Engineer: A tyrosine lies beside two isoleucines on the strands of our target site. The protein is a cyanophage baseplate Pam3 plug gp18 domain-containing protein from Alphaproteobacteria, and the binder is a nanobody.

Target: MATIIPFNQSPTANFQFEATFDGKSYIVIVTWNLFGQRFYVNIYDTTGVLILSMPMIGSPDTKDISLTAGYFTTKLVYRVKSNNFEVI

Starting nanobody: QVQLVESGGGLVRPGGSLRLSCAASGSISSFNVLGWYRQAPGKQRELVARIFSGGLTAYADSVKGRFTISRDNAKNAVYLQMNSLKPEDTAVYYCNAEDLRRGGRQYWGQGTQVTVSS

Folding the sequences together gives this model.
Amino acid sequence: MATIIPFNQSPTANFQFEATFDGKSYIVIVTWNLFGQRFYVNIYDTTGVLILSMPMIGSPDTKDISLTAGYFTTKLVYRVKSNNFEVI
Amino acid sequence: QVQLVESGGGLVRPGGSLRLSCAASGSISSFNVLGWYRQAPGKQRELVARIFSGGLTAYADSVKGRFTISRDNAKNAVYLQMNSLKPEDTAVYYCNAEDLRRGGRQYWGQGTQVTVSS
Repeated sequence: MATIIPFNQSPTANFQFEATFDGKSYIVIVTWNLFGQRFYVNIYDTTGVLILSMPMIGSPDTKDISLTAGYFTTKLVYRVKSNNFEVI
Repeated sequence: QVQLVESGGGLVRPGGSLRLSCAASGSISSFNVLGWYRQAPGKQRELVARIFSGGLTAYADSVKGRFTISRDNAKNAVYLQMNSLKPEDTAVYYCNAEDLRRGGRQYWGQGTQVTVSS
């Protein structure tokens, strides 16, 4: 019962979506960090408070490396091969 | 360099409405996160509302349902529509922009006073 969000970086806007983690709604923004030269995943709650910001670490198809580990039991996984986010 | 200038503050009775505007000297379409903060005398600055580059919004619980944040990229402006105002909304309101591509670099306006009093 995974939610699939295809990643598509726009040259003019950051990629963003809403997701449910542990039964509550959050706002996810994926940005290219100019200083680190890599994508970062930024998660805000619905009151606008930043909960976490971390490098967009990819997962192989056979292993879940959760971007929300330590914060939520719901997983957010970026699948390198398919270029999709999965909410598990 | 980006400059932000707030306007629209003033004195209003409880239950009234105000619309705050924030004019930017640079394009607001390039900012990932735009928002409004407020600071009452003797209190820490608190987040009121945010609008993200794709149009998603977030609100503090104390203002949810009464305030609406919006943006107009053509006018290079951010707005805060404040309805059903209460004395506890009295504060200086600040416009804020955040550039996540530059490590979360923030820009602030000078503030506009909102006073809700009978």

Analyst: Every structure and binding outcome here is a prediction, with no experimental measurement behind it. Numbering runs sequentially along each chain, without an antibody scheme. Each mutation is in the binder, and each mutant is compared with the parent sequence, the best design so far.

Engineer: Binder F52, in CDR2, rests against that tyrosine, target Y44, along with I27 and I29. Does F to V at position 52 make this a better binder?

Analyst: No, it is predicted to be a far worse one, with no reliable bound pose. Valine is hydrophobic too, but probably too short to span the patch that the phenyl ring covers.

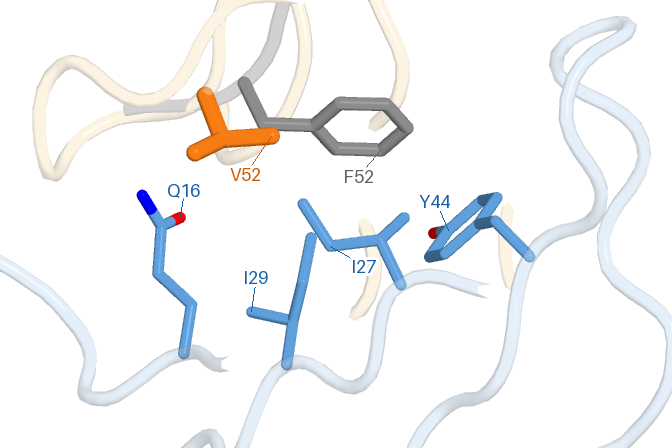
F to V at position 52, with the old side chain gray, the new one orange, and target Q16, I27, I29 and Y44 blue. Dashes in these pictures mark polar contacts in a single prediction; a bond that most other predictions lack is treated as absent in the text.

Engineer: In CDR3, binder R102 lies against target L34 and F35. Predict the consequence of R to T at position 102 for target engagement.

Analyst: Probably weaker engagement, and the mutant's placement is uncertain. Arginine's long carbon stem can cover hydrophobic neighbours that threonine may not reach.

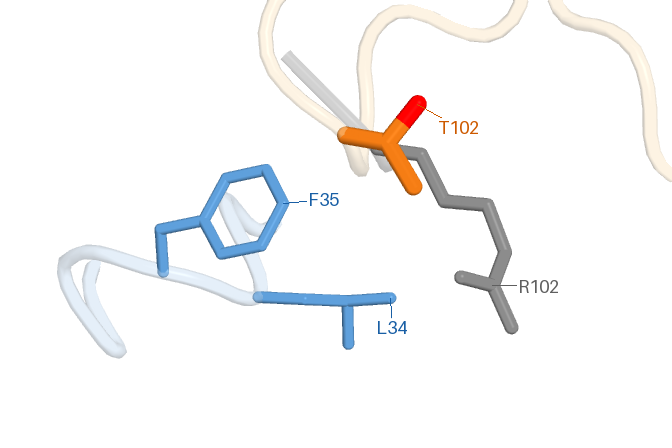
R to T at position 102, beside target L34 and F35.

Engineer: Next door, binder G103 only grazes target N33 and F35. Does G to D at position 103 reduce the binder's hold?

Analyst: Yes, the predicted hold is greatly reduced, and no dependable pose emerges. The loop may need glycine's backbone freedom, or a charge may be unwelcome near target F35.

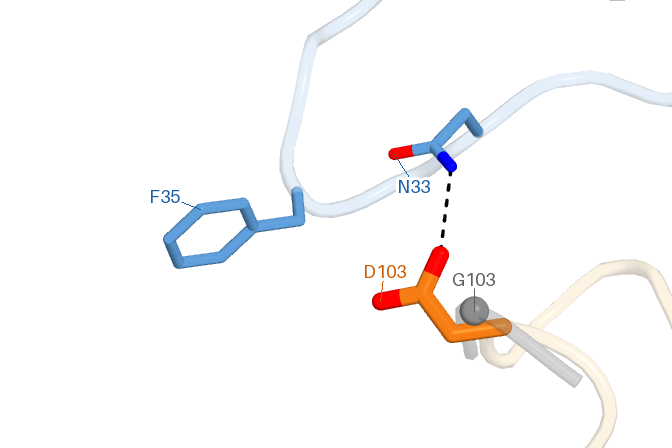
G to D at position 103, beside target N33 and F35.

Engineer: Binder Y59, in CDR2, makes a backbone-to-backbone hydrogen bond with target T46. If the binder carried Y to H at position 59, would binding get stronger?

Analyst: Yes, it is predicted to get stronger, so H59 enters the parent sequence. Histidine makes the same backbone bond, which leaves the gain unexplained by the contacts.

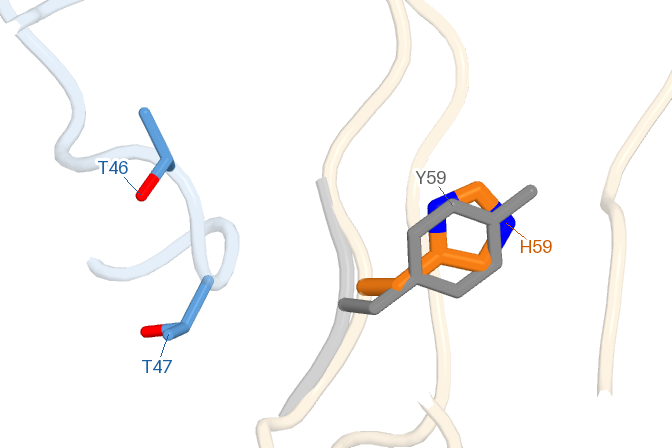
Y to H at position 59, near target T46 and T47.

Engineer: Binder S53, also in CDR2, sits against target N14. I only have budget for mutants that improve binding. Does S to K at position 53 qualify?

Analyst: It doesn't; predicted binding drops sharply, with no trustworthy pose to inspect. A long, charged side chain may be hard to accommodate so close to the target.

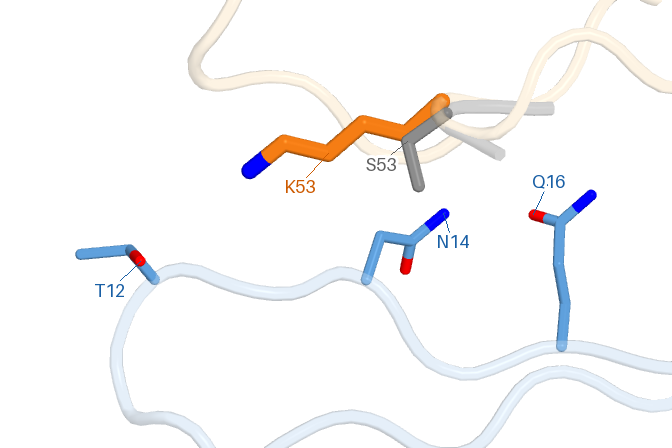
S to K at position 53, with target T12, N14 and Q16.

Engineer: Suppose S to G at position 53 were present instead, removing the side chain beside target N14. Would this become a poorer binder?

Analyst: No, it is predicted to be about as good as before. G53 just brushes target Q16. Binder F31 gains contact with target T12, A13 and N14, while binder L56 loses target F17. These shifts may cancel out, and the parent sequence keeps serine.

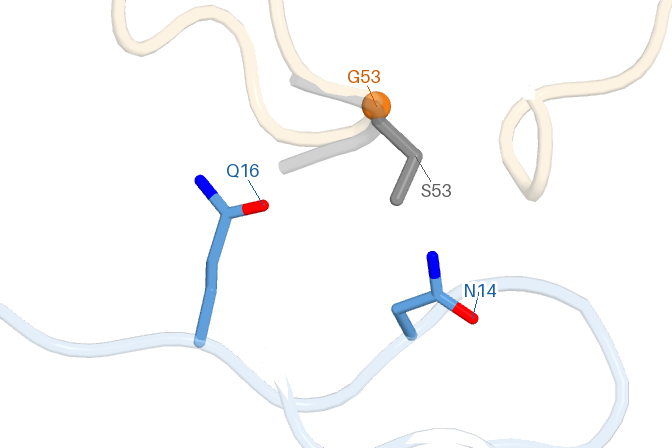
S to G at position 53, with target N14 and Q16.

Engineer: Binder L56, in CDR2, lies across target strand residues Q16, F17, E18 and I27. Does L to Y at position 56 make a better binder?

Analyst: No, a worse one in the prediction. Tyrosine touches the same residues, and binder S53 even gains a hydrogen bond to target Q16, so the contacts don't account for the loss. Perhaps the rigid ring fits less comfortably than leucine.

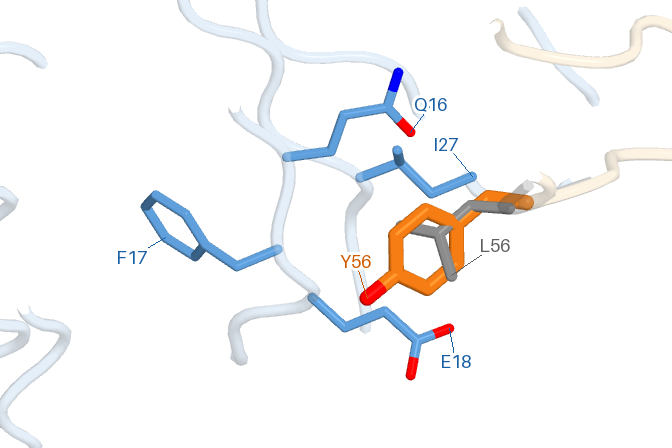
L to Y at position 56, against target Q16, F17, E18 and I27.

Engineer: Take the same leucine on the same strands. What does L to E at position 56 do to target engagement?

Analyst: Engagement is expected to be much weaker, and the mutant has no convincing pose. Glutamate would put a negative charge near target E18 and take hydrophobic cover from I27, both plausible costs.

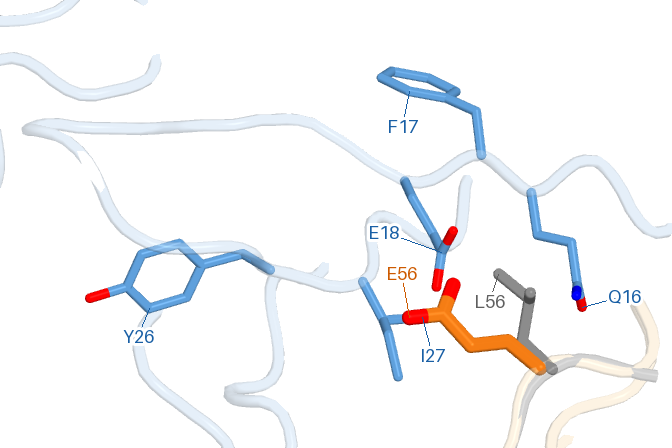
L to E at position 56, overlaid on the parent's pose, with target Q16, F17, E18, Y26 and I27.

Engineer: Back at binder S53, which touches target N14, does S to I at position 53 loosen the hold?

Analyst: No, the predicted hold is essentially unaffected, and serine stays. Isoleucine still meets target N14, and binder R101 picks up target T31. Some bulk seems tolerable here, suggesting that lysine's problem is its charge or length.

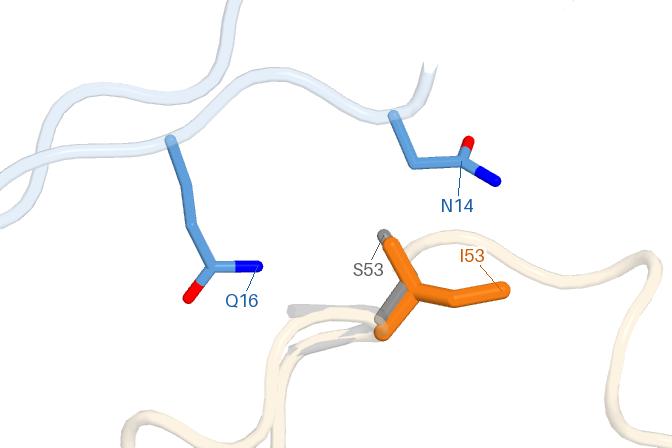
S to I at position 53, near target N14 and Q16.

Engineer: Binder R101, in CDR3, leans on target L34, and their backbones share a hydrogen bond. With R to M at position 101, would binding get stronger?

Analyst: No, computed binding stays about the same, so arginine remains. Methionine keeps both interactions and adds target W32, while binder N32 gains contact with target T31. A long, flexible side chain apparently serves here even without a charge.

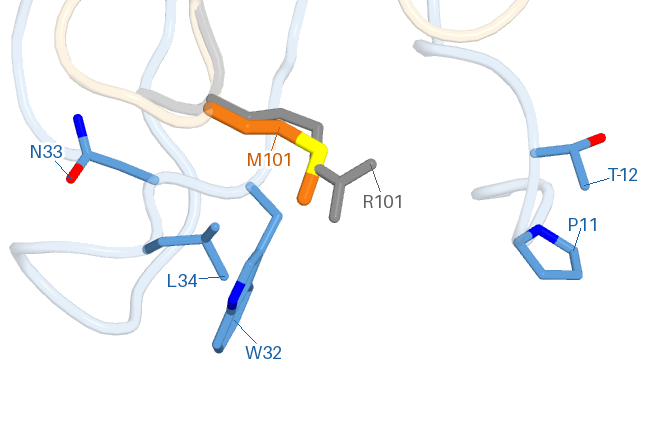
R to M at position 101, with target P11, T12, W32, N33 and L34.

Engineer: R to L at position 101 replaces that same partner of target L34. Does it earn a place in my budget?

Analyst: It doesn't; predicted binding falls steeply, and the bound arrangement is unresolved. Since methionine is tolerated, lost charge is an unlikely cause. Leucine's shorter, branched shape may fit badly where the backbones meet.

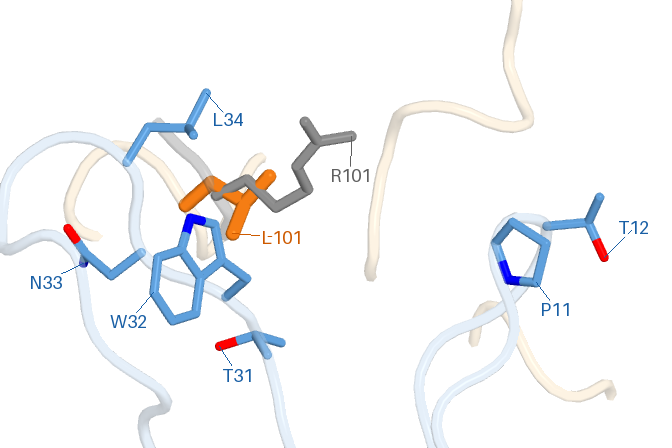
R to L at position 101, with target P11, T12, T31, W32, N33 and L34.

Engineer: In CDR1, binder N32 hydrogen-bonds to target N14. Suppose N to Q at position 32 were present. Would the binder be poorer?

Analyst: No, it is predicted to be better, and Q32 joins H59 in the parent sequence. Glutamine gives up that bond and settles against target T31, which binder R101 now touches too. Its extra methylene may allow packing that outweighs the lost bond.

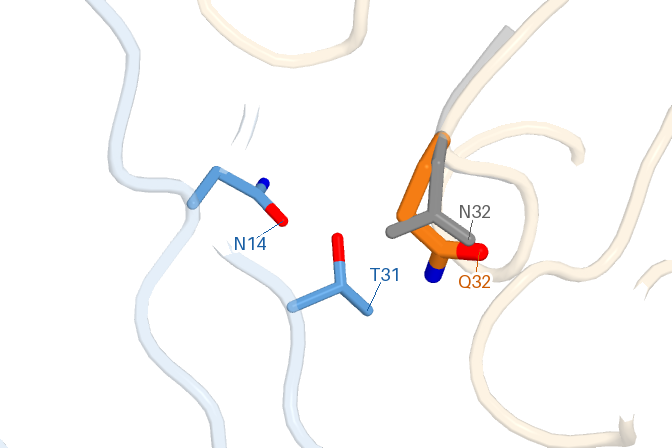
N to Q at position 32, near target N14 and T31.

Engineer: Binder Q106, in CDR3, has no lasting contact with the target. Does Q to N at position 106 improve the binder?

Analyst: No, the prediction is about the same, and glutamine is kept. Asparagine makes no consistent contact either, so the target probably sees little of this conservative mutation.

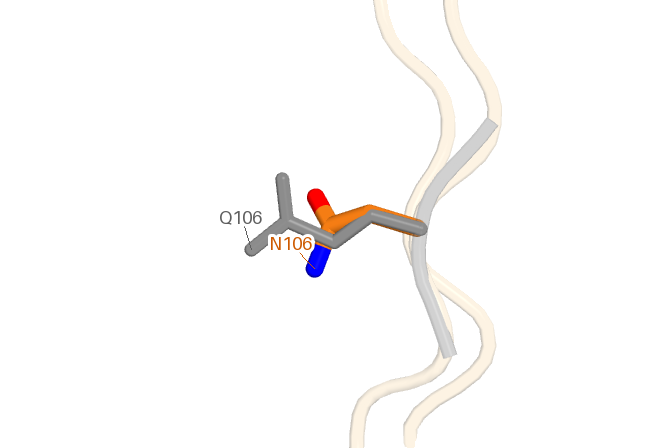
Q to N at position 106, with no target residue close enough to draw.

Engineer: Binder R50, in CDR2, rests on target G48 and hydrogen-bonds to its backbone. Predict the effect of R to N at position 50 on engagement.

Analyst: Probably weaker engagement. Asparagine keeps a hydrogen bond to that backbone but loses the packing, and binder L56 loses touch with target F17. Arginine's reach seems to supply something the bond alone cannot.

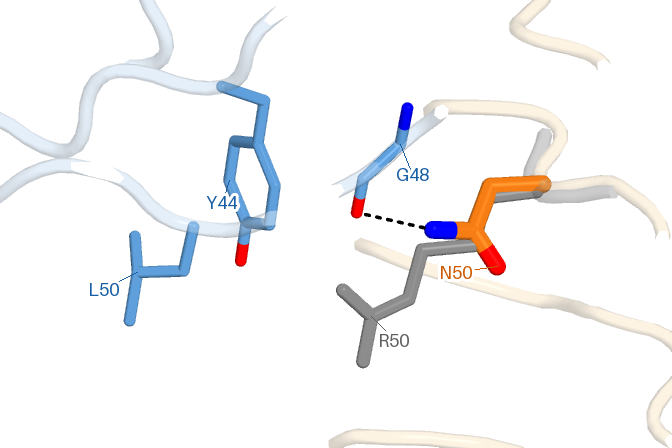
R to N at position 50, with target Y44, G48 and L50.

Engineer: Binder R101 now touches target T31 and L34, with its backbone bond to L34 intact. Does R to G at position 101 reduce the hold?

Analyst: Yes, the modelled hold is reduced. The backbone bond survives, but the packing on both residues goes. That loss, perhaps with a floppier loop, is the likely cost.

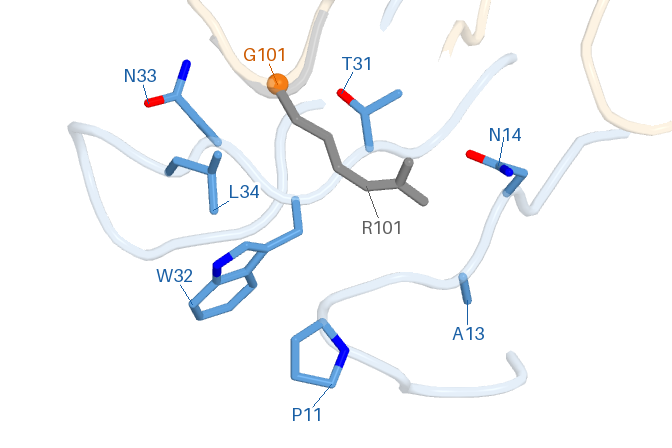
R to G at position 101, with target P11, A13, N14, T31, W32, N33 and L34.

Engineer: In the current parent sequence, binder S53 both touches target N14 and hydrogen-bonds to it. If this version carried S to G at position 53, would binding strengthen?

Analyst: Yes, it is predicted to strengthen, and G53 is carried forward. Glycine bonds to target N14 through its backbone, possibly helped by its flexibility. The same mutation is neutral alongside binder N32, so Q32 may leave target N14 free for this arrangement.

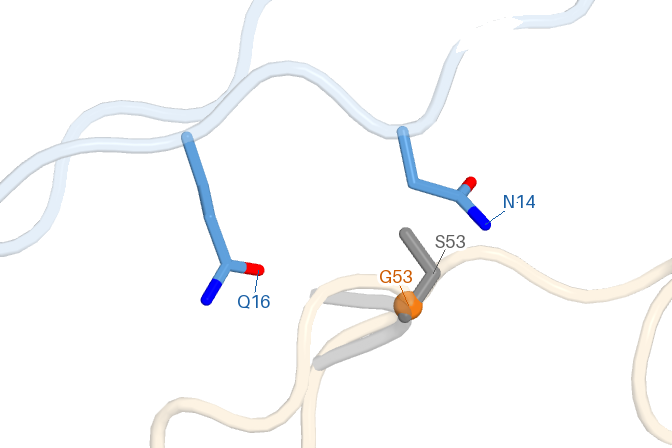
S to G at position 53, beside target N14 and Q16.

Engineer: Binder L56 still covers target Q16, F17, E18 and I27. On a budget for improvements only, does L to S at position 56 qualify?

Analyst: It doesn't; predicted binding goes far down. Serine hydrogen-bonds to target Q16 and E18, but keeps packing only against I27. The new bonds, which compete with water, probably cannot repay the lost surface contact.

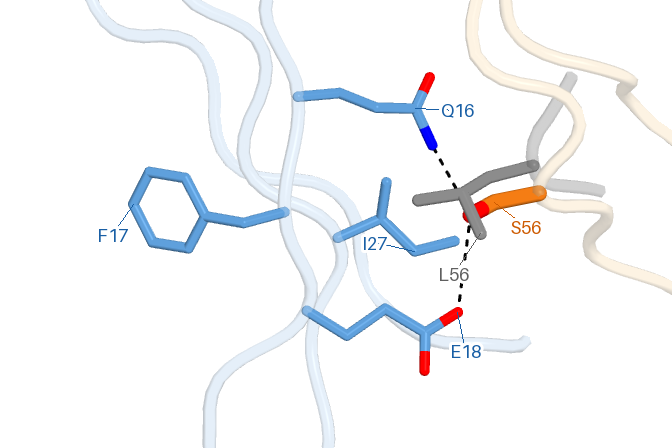
L to S at position 56, against target Q16, F17, E18 and I27.

Engineer: Which design comes out best overall?

Analyst: The one with Y to H at position 59, N to Q at position 32 and S to G at position 53. It is predicted to bind far better than the starting nanobody, and its interface is modelled with confidence.

Final nanobody: QVQLVESGGGLVRPGGSLRLSCAASGSISSFQVLGWYRQAPGKQRELVARIFGGGLTAHADSVKGRFTISRDNAKNAVYLQMNSLKPEDTAVYYCNAEDLRRGGRQYWGQGTQVTVSS

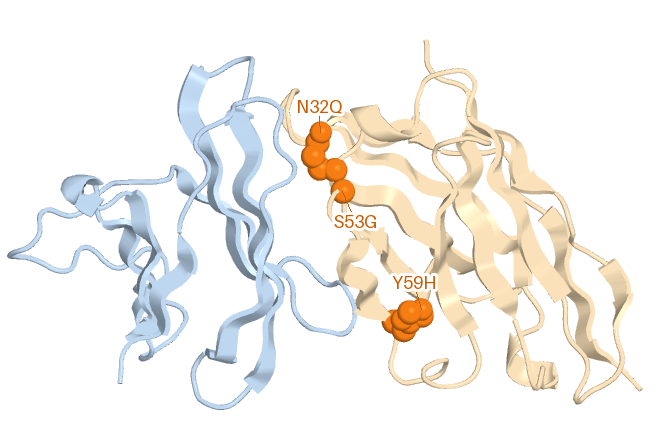
The final complex, with the target pale blue, the binder pale orange, and side chains that differ from the start as orange spheres.

Engineer: So what does this target want from a binder?

Analyst: The predictions favor well-fitted hydrophobic side chains on its strands: binder F52 over target I27, I29 and Y44, and binder L56 across target Q16, F17, E18 and I27. Around them, they favor side chains with reach. Binder R50 meets target G48, binder Q32 meets target T31, and binder R102 meets target L34. Position 101 suits a long, flexible residue, either arginine or methionine.

Backbone hydrogen bonds complete the modelled interface, linking binder G53, G54, H59 and R101 to target N14, Q16, T46 and L34, respectively. Histidine is favored over tyrosine at 59 for unclear reasons, and glycine is favored at 53 once Q32 is present, so a neutral mutation can deserve another look after its surroundings change.

The predictions argue against shortening the side chains at binder positions 50, 52 and 102, and against lysine at 53, leucine or glycine at 101, and aspartate at 103. At 56 they prefer leucine to tyrosine, glutamate or serine, even when the replacement brings extra hydrogen bonds.